The target is the GIN domain-containing putative autotransporter adhesin head protein of Pseudopedobacter, possibly just one domain of it. The site is a surface of β-strands and adjoining loops, and the binder is a nanobody (VHH).

Target sequence: MRYIIRMIMIALLLSSCTKDVVRGEGPIESVLRTDDIAGTFNTIRINGEADIYISYGTTKRLELQAYRNLLPLFETRIQGEKLILEYKDGHRIRNNNIKIYLTVSFLPNIEVNGNCKVRFTNDFPFQDGLYAEINGSGDIYYPQGDIKNTRFSINGSGDINAVDLNSVESTVNISGSGDVKVSVSEKLKVNISGSGKVFYKGRPLVEQHLSGSGKIISL

Starting nanobody: QVQLVESGGGLVQAGGSLRLSCAASGSISNVLSTGWYRQAPGKQRELVATIFEYGGTNYADSVKGRFTISRDNAKNTVYLQMNSLKPEDTAVYYCRHFLLESGSIKSYWGQGTQVTVSS

Backbone model:
């Protein structure tokens, strides 16, 4: 009796501790989520794993592409001027193939929490400021453009390639082993804790603080 | 490398139509978008239409409803159908592909094709 009750309680606890595991399967489908971006935002926060393609255009558009069974689990919402892109809580996703296609008329700030690839597919107009942050191992590939001030942060092992973004001032912070490439004309501030590298074009005044085996390399 | 060749330009009367073609002469992969741009004498080059990898499109306000961008993947060709042409559409038209190559976004321009719209 006592051992049977303990075994039942352990089985119930194990059952209550298991999350729904959803494996992506079935046909690949697309869904429009453009209504979810009708509000104002300046930043995209991507949580988890995803491929995102960001395009310049005058008409906003948000489209998701994935296995049919994954699409209802993926949330797209604006919260506090941030577009939040993530799977719903309570699910562990296997065989994830989510692709996100976003068209906007400005170059958004990017916050990656996880392992996402962010690609810009065409040029964006001039803009005063831009920041990007990677917490994890994502990658961000910027197009050609002119951004007066940039701030890039990596906490982990992702990469940011902004060599074709021409800036006046840039600040780069790396905690870990990721790499950042920039083009800067006047001032570059670099902080590296770990083994990451910063590559730069231009002839800025360089202020650096390095702890570990990180490097700053002129291209 | 990738070379882009535009064709289909020429002289047309106002209200007429032309279809421009942009053909790639090399092997291409990872095309993220294709844009048609135009440059009138003494003016800066401007984007008029874009087609994205997933098939979506975007147009400048000055050409909405008159121009249509499309793609034939079997022929590796992007088209610009230009209807209800106006003298203000007179320009050299260029196509441009954006591609992801070895972790970088690269682009390639065509040489341009002249479109002249007479009143």
């Amino acid at each position: 009796m006592r051992y049977i009750i303990r075994m039942i309680m352990i089985a119930l606890l194990l059952s209550s501790c298991t999350k729904d595991v959803v494996r992506g399967e079935g046909p690949i489908e697309s869904v429009l989520r453009t209504d979810d971006i009708a509000g104002t935002f300046n930043t995209i926060r991507i949580n988890g794993e995803a491929d995102i393609y960001i395009s310049y255009g005058t008409t906003k558009r948000l489209e998701l592409q994935a296995y049919r069974n994954l699409l209802p689990l993926f949330e797209t919402r604006i919260q506090g001027e941030k577009l939040i892109l993530e799977y719903k809580d309570g699910h562990r996703i296997r065989n994830n193939n989510i692709k996100i296609y976003l068209t906007v008329s400005f170059l958004p700030n990017i916050e990656v929490n996880g392992n996402c690839k962010v690609r810009f597919t065409n040029d964006f107009p001039f803009q005063d400021g831009l920041y990007a942050e990677i917490n994890g191992s994502g990658d961000i590939y910027y197009p050609q453009g002119d951004i007066k001030n940039t701030r890039f942060s990596i906490n982990g092992s992702g990469d940011i390639n902004a060599v074709d973004l021409n800036s006046v001032e840039s600040t780069v912070n790396i905690s870990g082993s990721g790499d950042v490439k920039v083009s800067v004309s006047e001032k570059l501030k670099v902080n590296i804790s770990g083994s990451g590298k910063v590559f730069y074009k231009g002839r800025p005044l360089v202020e650096q603080h390095l702890s570990g085996s990180g490097k700053i390399i002129s291209l | 490398q990738v070379q882009l060749v535009e064709s289909g330009g020429g002289l047309v009367q106002a209200g007429g139509s032309l279809r421009l073609s942009c053909a790639a002469s090399g092997s291409i992969s990872n095309v993220l978008s294709t844009g048609w741009y135009r440059q009138a004498p003494g003016k800066q080059r401007e984007l008029v239409a874009t087609i994205f990898e997933y098939g979506g499109t975007n147009y400048a306000d000055s050409v909405k409803g008159r121009f249509t961008i499309s793609r034939d993947n079997a022929k590796n060709t992007v088209y610009l159908q230009m209807n209800s042409l106006k003298p203000e559409d007179t320009a050299v038209y260029y196509c441009r592909h954006f591609l992801l190559e070895s972790g970088s976004i690269k682009s390639y321009w065509g040489q341009g094709t002249q479109v002249t719209v007479s009143s």

All structures and outcomes here are computed rather than measured, with binding judged by how a model scores the interface. Numbering is sequential along each chain and follows no antibody scheme.

At the start, CDR1 lies against target Y53 and T121, while CDR2 meets target S55, G57, T58, E63 and Y101. CDR3 covers the target's T121–D123 loop and reaches R119, Y141 and N161. Each design is built from and compared with the incumbent, the best design so far.

## Design 1: Y54W

Y54W in CDR2 ranks lower than the starting nanobody. The tyrosine rests against target E63 and Y101, whereas the tryptophan variant cannot be placed reliably. The larger ring may fit poorly, but there are no new contacts to confirm this.

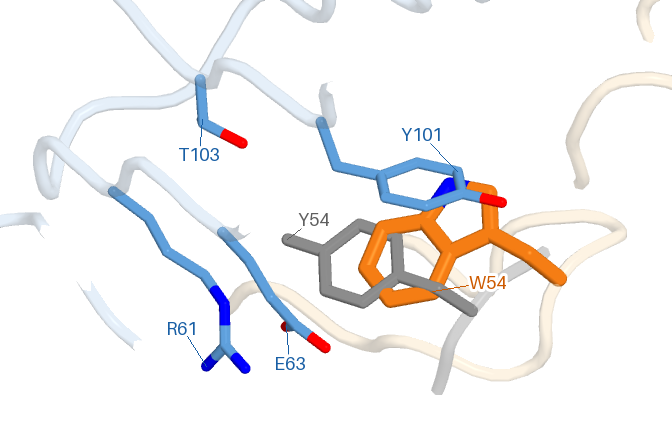
Y54W near target R61, E63, Y101 and T103, with the old side chain gray, the new one orange and target residues blue. Throughout, dashed lines are the polar contacts of just the one model drawn; some don't hold up in repeat predictions, and the text doesn't count them.

## Design 2: F98Y and S104T

With F98Y and S104T in CDR3, predicted affinity decreases. In the incumbent, F98 lies along target T121, N122 and D123, and binder S104 hydrogen-bonds to target N161. Adding a hydroxyl and a methyl leaves the binding mode uncertain, and either could be responsible.

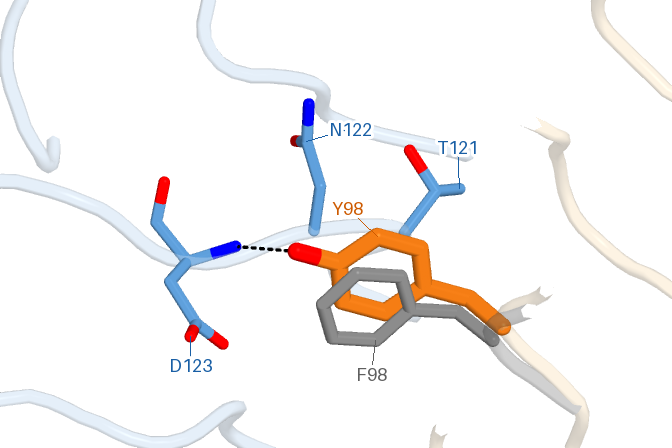
F98Y beside target T121, N122 and D123.

## Design 3: S33D and I105V

S33D in CDR1 with I105V in CDR3 is far inferior by the score. The serine hydrogen-bonds to the backbone of target T121, and the isoleucine leans on target Y141. No dependable complex emerges for the variant, so the cost could come from the new charge, the shorter hydrophobic side chain or both.

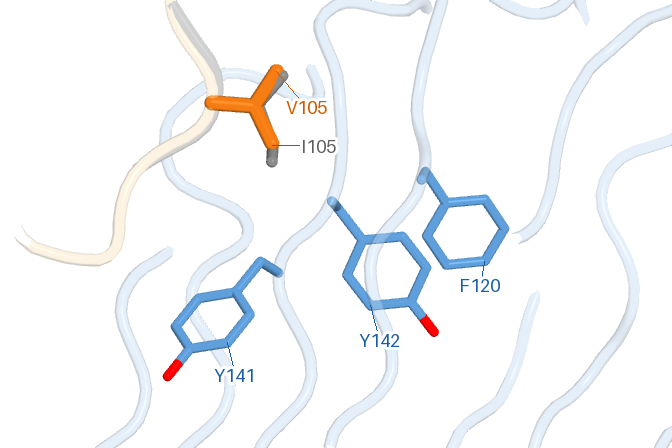
I105V, overlaid on the earlier design's pose, with target F120, Y141 and Y142.

## Design 4: F98H and G103P

F98H and G103P in CDR3 together rank higher, and this design becomes the incumbent. Histidine keeps phenylalanine's contact with target T121 and N122 and adds a hydrogen bond to D123, a plausible match of polar ring to polar loop. Proline touches target Y141, and its backbone bonds to target R119, where glycine's reached N161. Binder S104 loses its bond to target N161, and binder I105 leaves target Y141. Neither substitution can be credited alone.

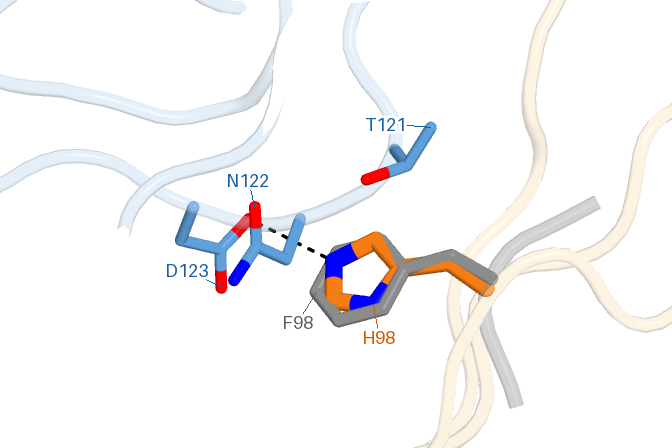
F98H beside target T121, N122 and D123.

## Design 5: P103A

Predicted affinity increases with P103A, which is carried forward. Alanine stays against target Y141 while its backbone bond returns from target R119 to N161. Binder L100 and I105 both gain contact with target Y141, and I105 also with target Y142, although binder Y54 loses target R61. Removing proline's constraint may let CDR3 settle around these tyrosines.

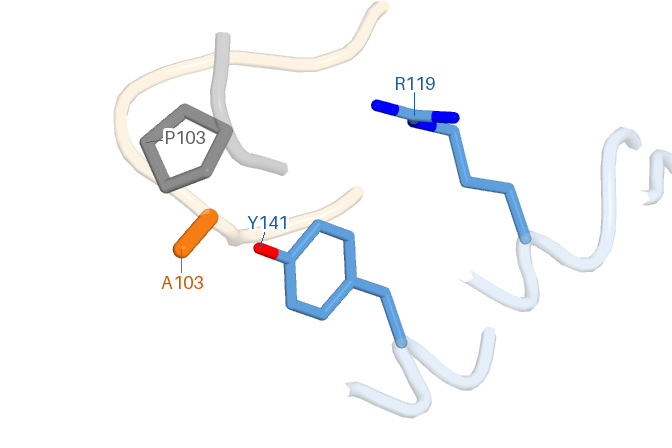
P103A with target R119 and Y141.

## Design 6: S33L

S33L in CDR1 is expected to hurt substantially. Leucine still touches target T121 but lacks the hydroxyl that bonds to its backbone. CDR3 also rearranges: binder H98 trades its bond with target D123 for one to the T121 backbone, and binder I105 gains target R119 and T121. Binder L100 loses target Y141, and binder A103 its bond to target N161. The losses appear to outweigh the gains in this setting.

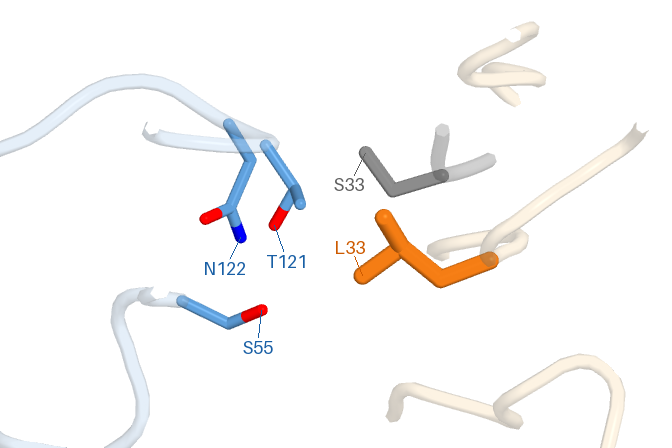
S33L near target S55, T121 and N122.

## Design 7: Y54L

Y54L ranks far lower. Leucine meets the same target residues as tyrosine, E63 and Y101, so local contacts do not explain the drop. Losses elsewhere may contribute: framework K64 no longer bonds to target T59, and binder L100 and I105 come away from target Y141.

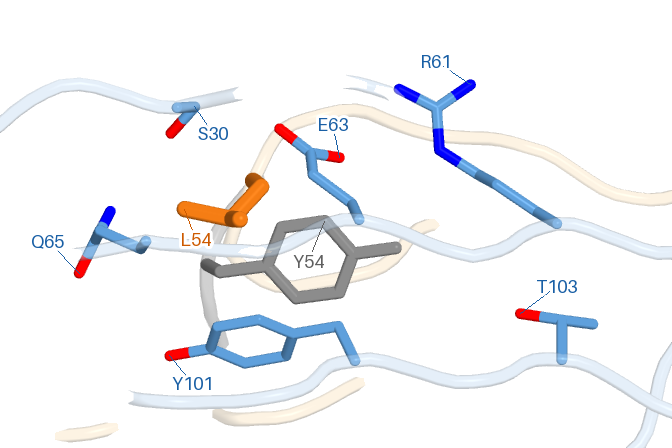
Y54L among target R61, E63, Q65 and Y101.

## Design 8: L32I

Predicted affinity decreases sharply with L32I in CDR1. Leucine sits against target Y53 and T121, while the isoleucine variant has no trustworthy placement. Branching nearer the backbone may be awkward for the loop as it is currently arranged.

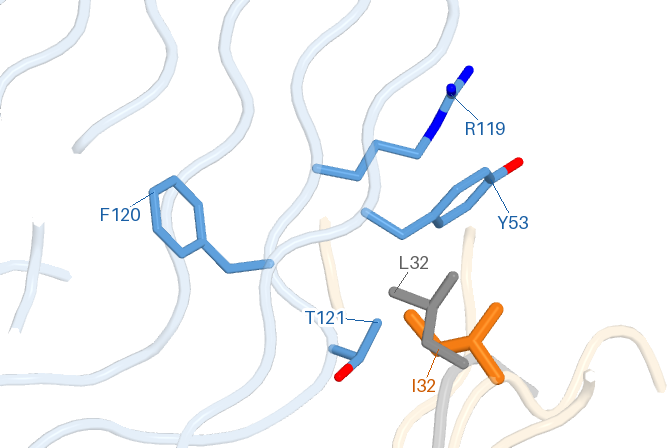
L32I near target Y53, R119, F120 and T121.

## Design 9: A103G

A103G is far inferior by the score. Alanine contacts target Y141 and bonds through its backbone to target N161, whereas glycine only grazes Y141. In this pose, the methyl probably supplies useful packing and restrains the loop.

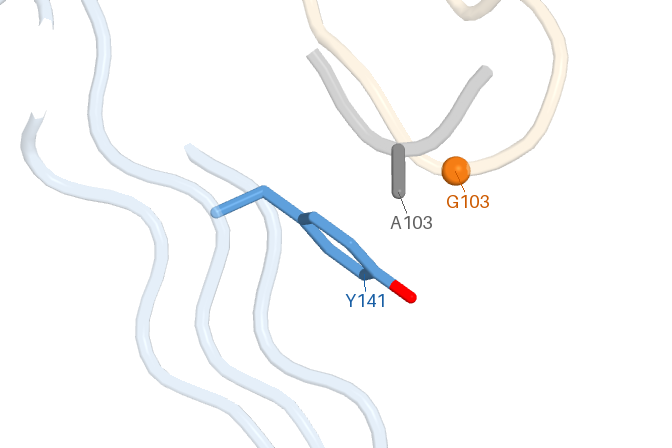
A103G beside target Y141.

## Design 10: Y54L and H98F

Combining Y54L with H98F ranks far lower, leaving design 5 as the incumbent. Leucine keeps target Y101 but meets Q65 in place of E63. Phenylalanine covers the target's T121–D123 loop without histidine's hydrogen bond. Binder S33 and L100 lose packing against target T121 and Y141, respectively, and binder A103 loses its bond to target N161. Y54L already fares badly alone, so the share due to H98F is unclear.

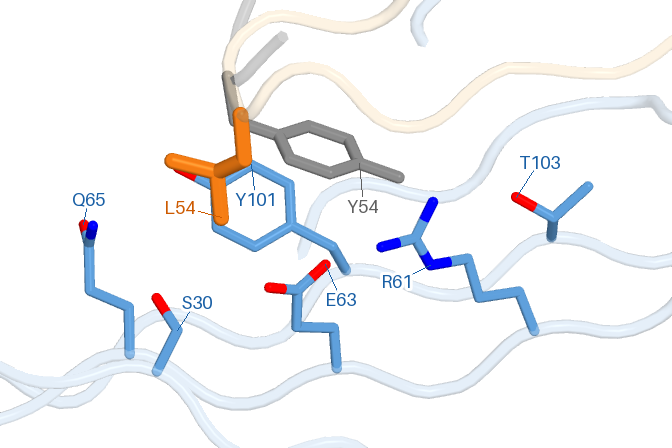
Y54L with target R61, E63, Q65 and Y101.

## Design 11: I105Y

I105Y in CDR3 is expected to hurt considerably. Tyrosine retains isoleucine's contacts with target Y141, Y142 and P143, adds F120, and hydrogen-bonds to the backbones of F120 and Y141. Meanwhile, binder H98 loses its bond to target D123. The bulky ring may strain CDR3, but the contacts do not readily explain so large a drop.

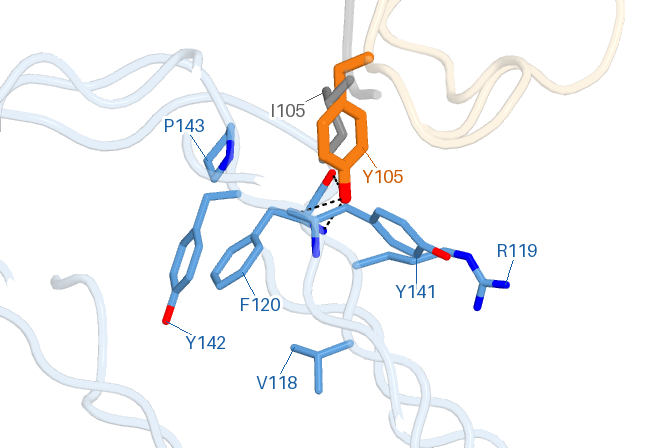
I105Y among target F120, Y141, Y142 and P143.

## Design 12: L32I, S33L and A103G

L32I, S33L and A103G together are superior by the score, and all three enter the incumbent. The pose shifts. Binder I32 keeps target Y53 but releases T121, while binder L33 lies against target T121 and N122 without serine's hydrogen bond. The backbone of binder G103 bonds to target R119, replacing alanine's contacts with Y141 and N161.

In CDR2, F52 and E53 gain packing against target Y101, and E53 also hydrogen-bonds to it. Binder H98 loses its bond to target D123, and binder L100 and I105 leave target Y141. Each substitution alone ranks far lower, so their joint benefit probably depends on the shifted pose.

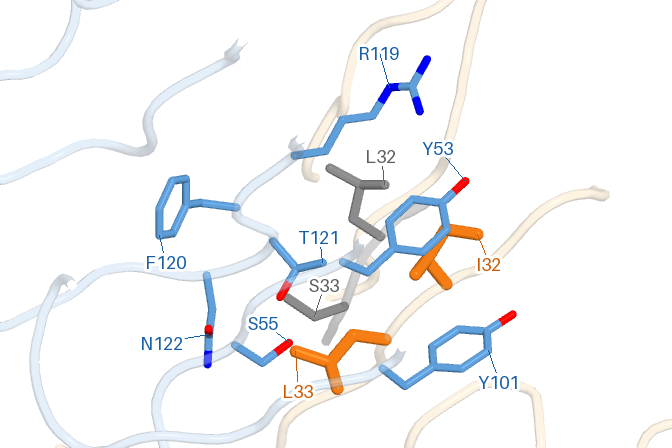
S33L and L32I with target Y53, S55, Y101, T121 and N122.

## Design 13: Y54T

With Y54T, predicted affinity increases greatly, giving a new incumbent. Threonine preserves tyrosine's packing against target E63 and Y101 and adds a hydrogen bond to E63. Its short side chain appears to hold a hydroxyl at a suitable distance from the carboxylate while still offering nonpolar surface to the ring.

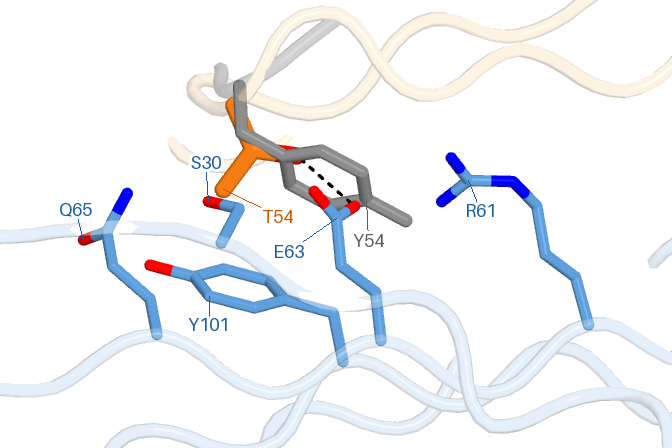
Y54T among target R61, E63, Q65 and Y101.

## Design 14: N58L

N58L in CDR2 ranks lower. Asparagine hydrogen-bonds to the backbone of target T58 and T59 and touches T59 and T103. Leucine keeps the packing and adds target R61, but its side chain cannot make those bonds, which is the likely cost. Binder F52 also gains target R61, while binder L33 loses target S55 and N122, and framework L47 loses target Y56.

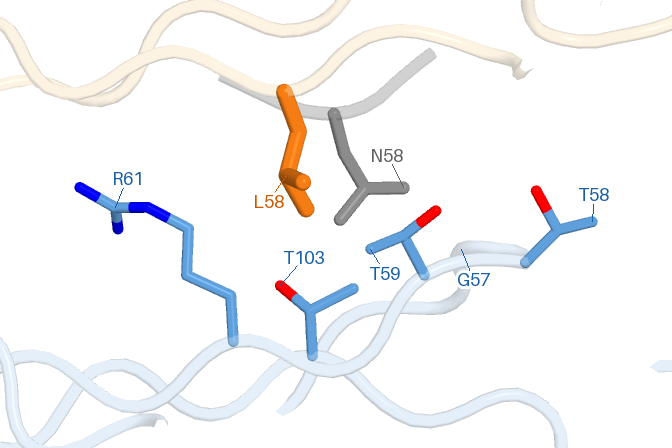
N58L beside target T58, T59, R61 and T103.

## Design 15: G56Q

G56Q in CDR2 is far inferior by the score. Glycine only brushes target R61 and E63, and the glutamine variant yields no convincing complex. There may be little room for a side chain, or the turn may need glycine's backbone freedom.

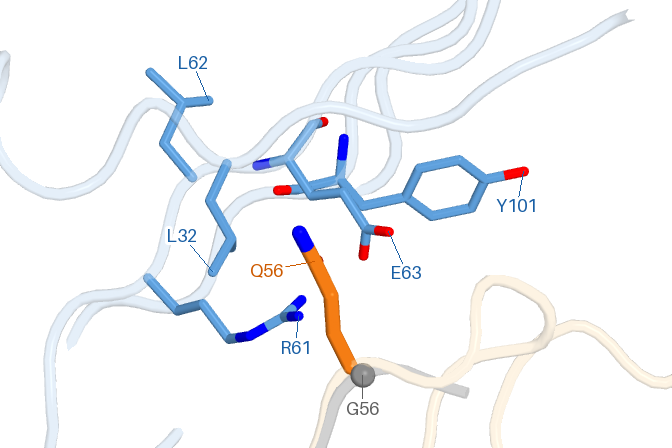
G56Q, overlaid on the earlier design's pose, with target R61, L62, E63 and Y101.

## Design 16: G103P

G103P leaves predicted affinity essentially unchanged, and the incumbent keeps glycine. Proline preserves the backbone bond to target R119 and adds contact with Y141, while binder I105 loses target T121. The gain and loss may cancel.

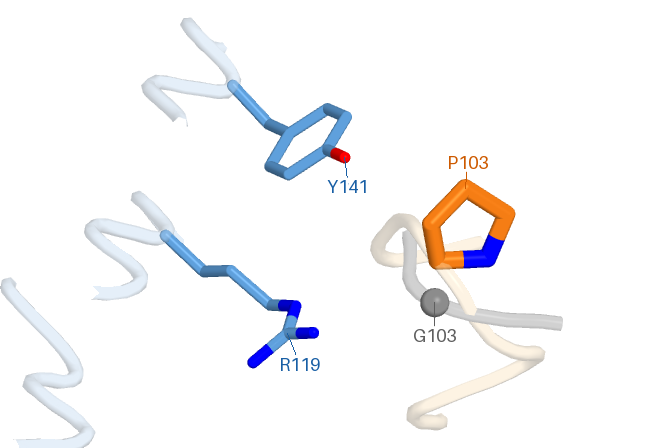
G103P with target R119 and Y141.

## Design 17: T54K

Predicted affinity decreases steeply with T54K. Lysine touches target Q65 and gives up threonine's hydrogen bond to E63 and its packing against E63 and Y101. Despite the opposite charges, no salt bridge to E63 appears, perhaps because lysine is too long for this spacing.

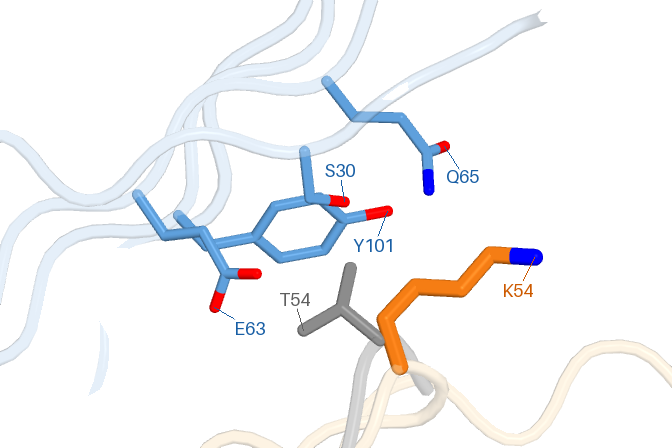
T54K near target S30, E63, Q65 and Y101.

## Design 18: E101R

E101R in the binder's CDR3 ranks about level with the incumbent and is not kept. Neither side chain makes lasting contact with the target, which probably explains why reversing the charge matters so little.

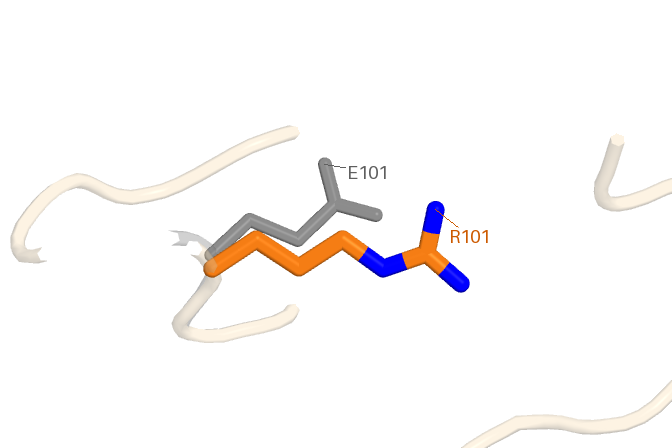
E101R, with no target residue close enough to be drawn.

## The final design

Design 13 is the best overall and ranks far higher than the start, with a confidently predicted interface. It carries L32I, S33L, Y54T and F98H, and position 103 is back to its original glycine.

Final nanobody: QVQLVESGGGLVQAGGSLRLSCAASGSISNVILTGWYRQAPGKQRELVATIFETGGTNYADSVKGRFTISRDNAKNTVYLQMNSLKPEDTAVYYCRHHLLESGSIKSYWGQGTQVTVSS

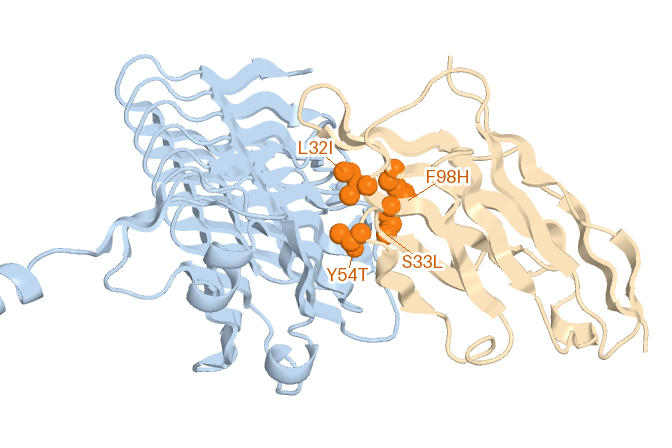
The final complex, with the target pale blue, the binder pale orange and side chains that differ from the start as orange spheres.

## What the predictions favor

In CDR2, the predictions favor a compact hydrogen-bond donor at 54, where threonine engages target E63 and Y101 and gives the clearest single gain. Aromatic F52 and polar E53 of the binder also meet target Y101. Glycine is preferred at 56, and an amide at 58 to pair with the backbone of target T58 and T59. Binder Y59, K64 and L47 add contacts with target T58, T59 and Y56, respectively.

In CDR1, hydrophobic I32 and L33 cover target Y53, S55, T121 and N122, but their advantage appears only when they arrive together with glycine at 103. In CDR3, the favored arrangement has positive R96 in a salt bridge with target D123 and a polar ring, H98, bonding to the backbone of target T121. Aliphatic L100 and I105 of the binder lie against target R119, which also bonds to the backbone of either glycine or proline at binder position 103.

The predictions argue against tryptophan, leucine or lysine at binder position 54, glutamine at 56, leucine at 58 and, at least in the earlier pose, tyrosine at 105. They favor keeping the short polar links of CDR2 over adding bulk, and judging CDR1 and CDR3 substitutions in combination.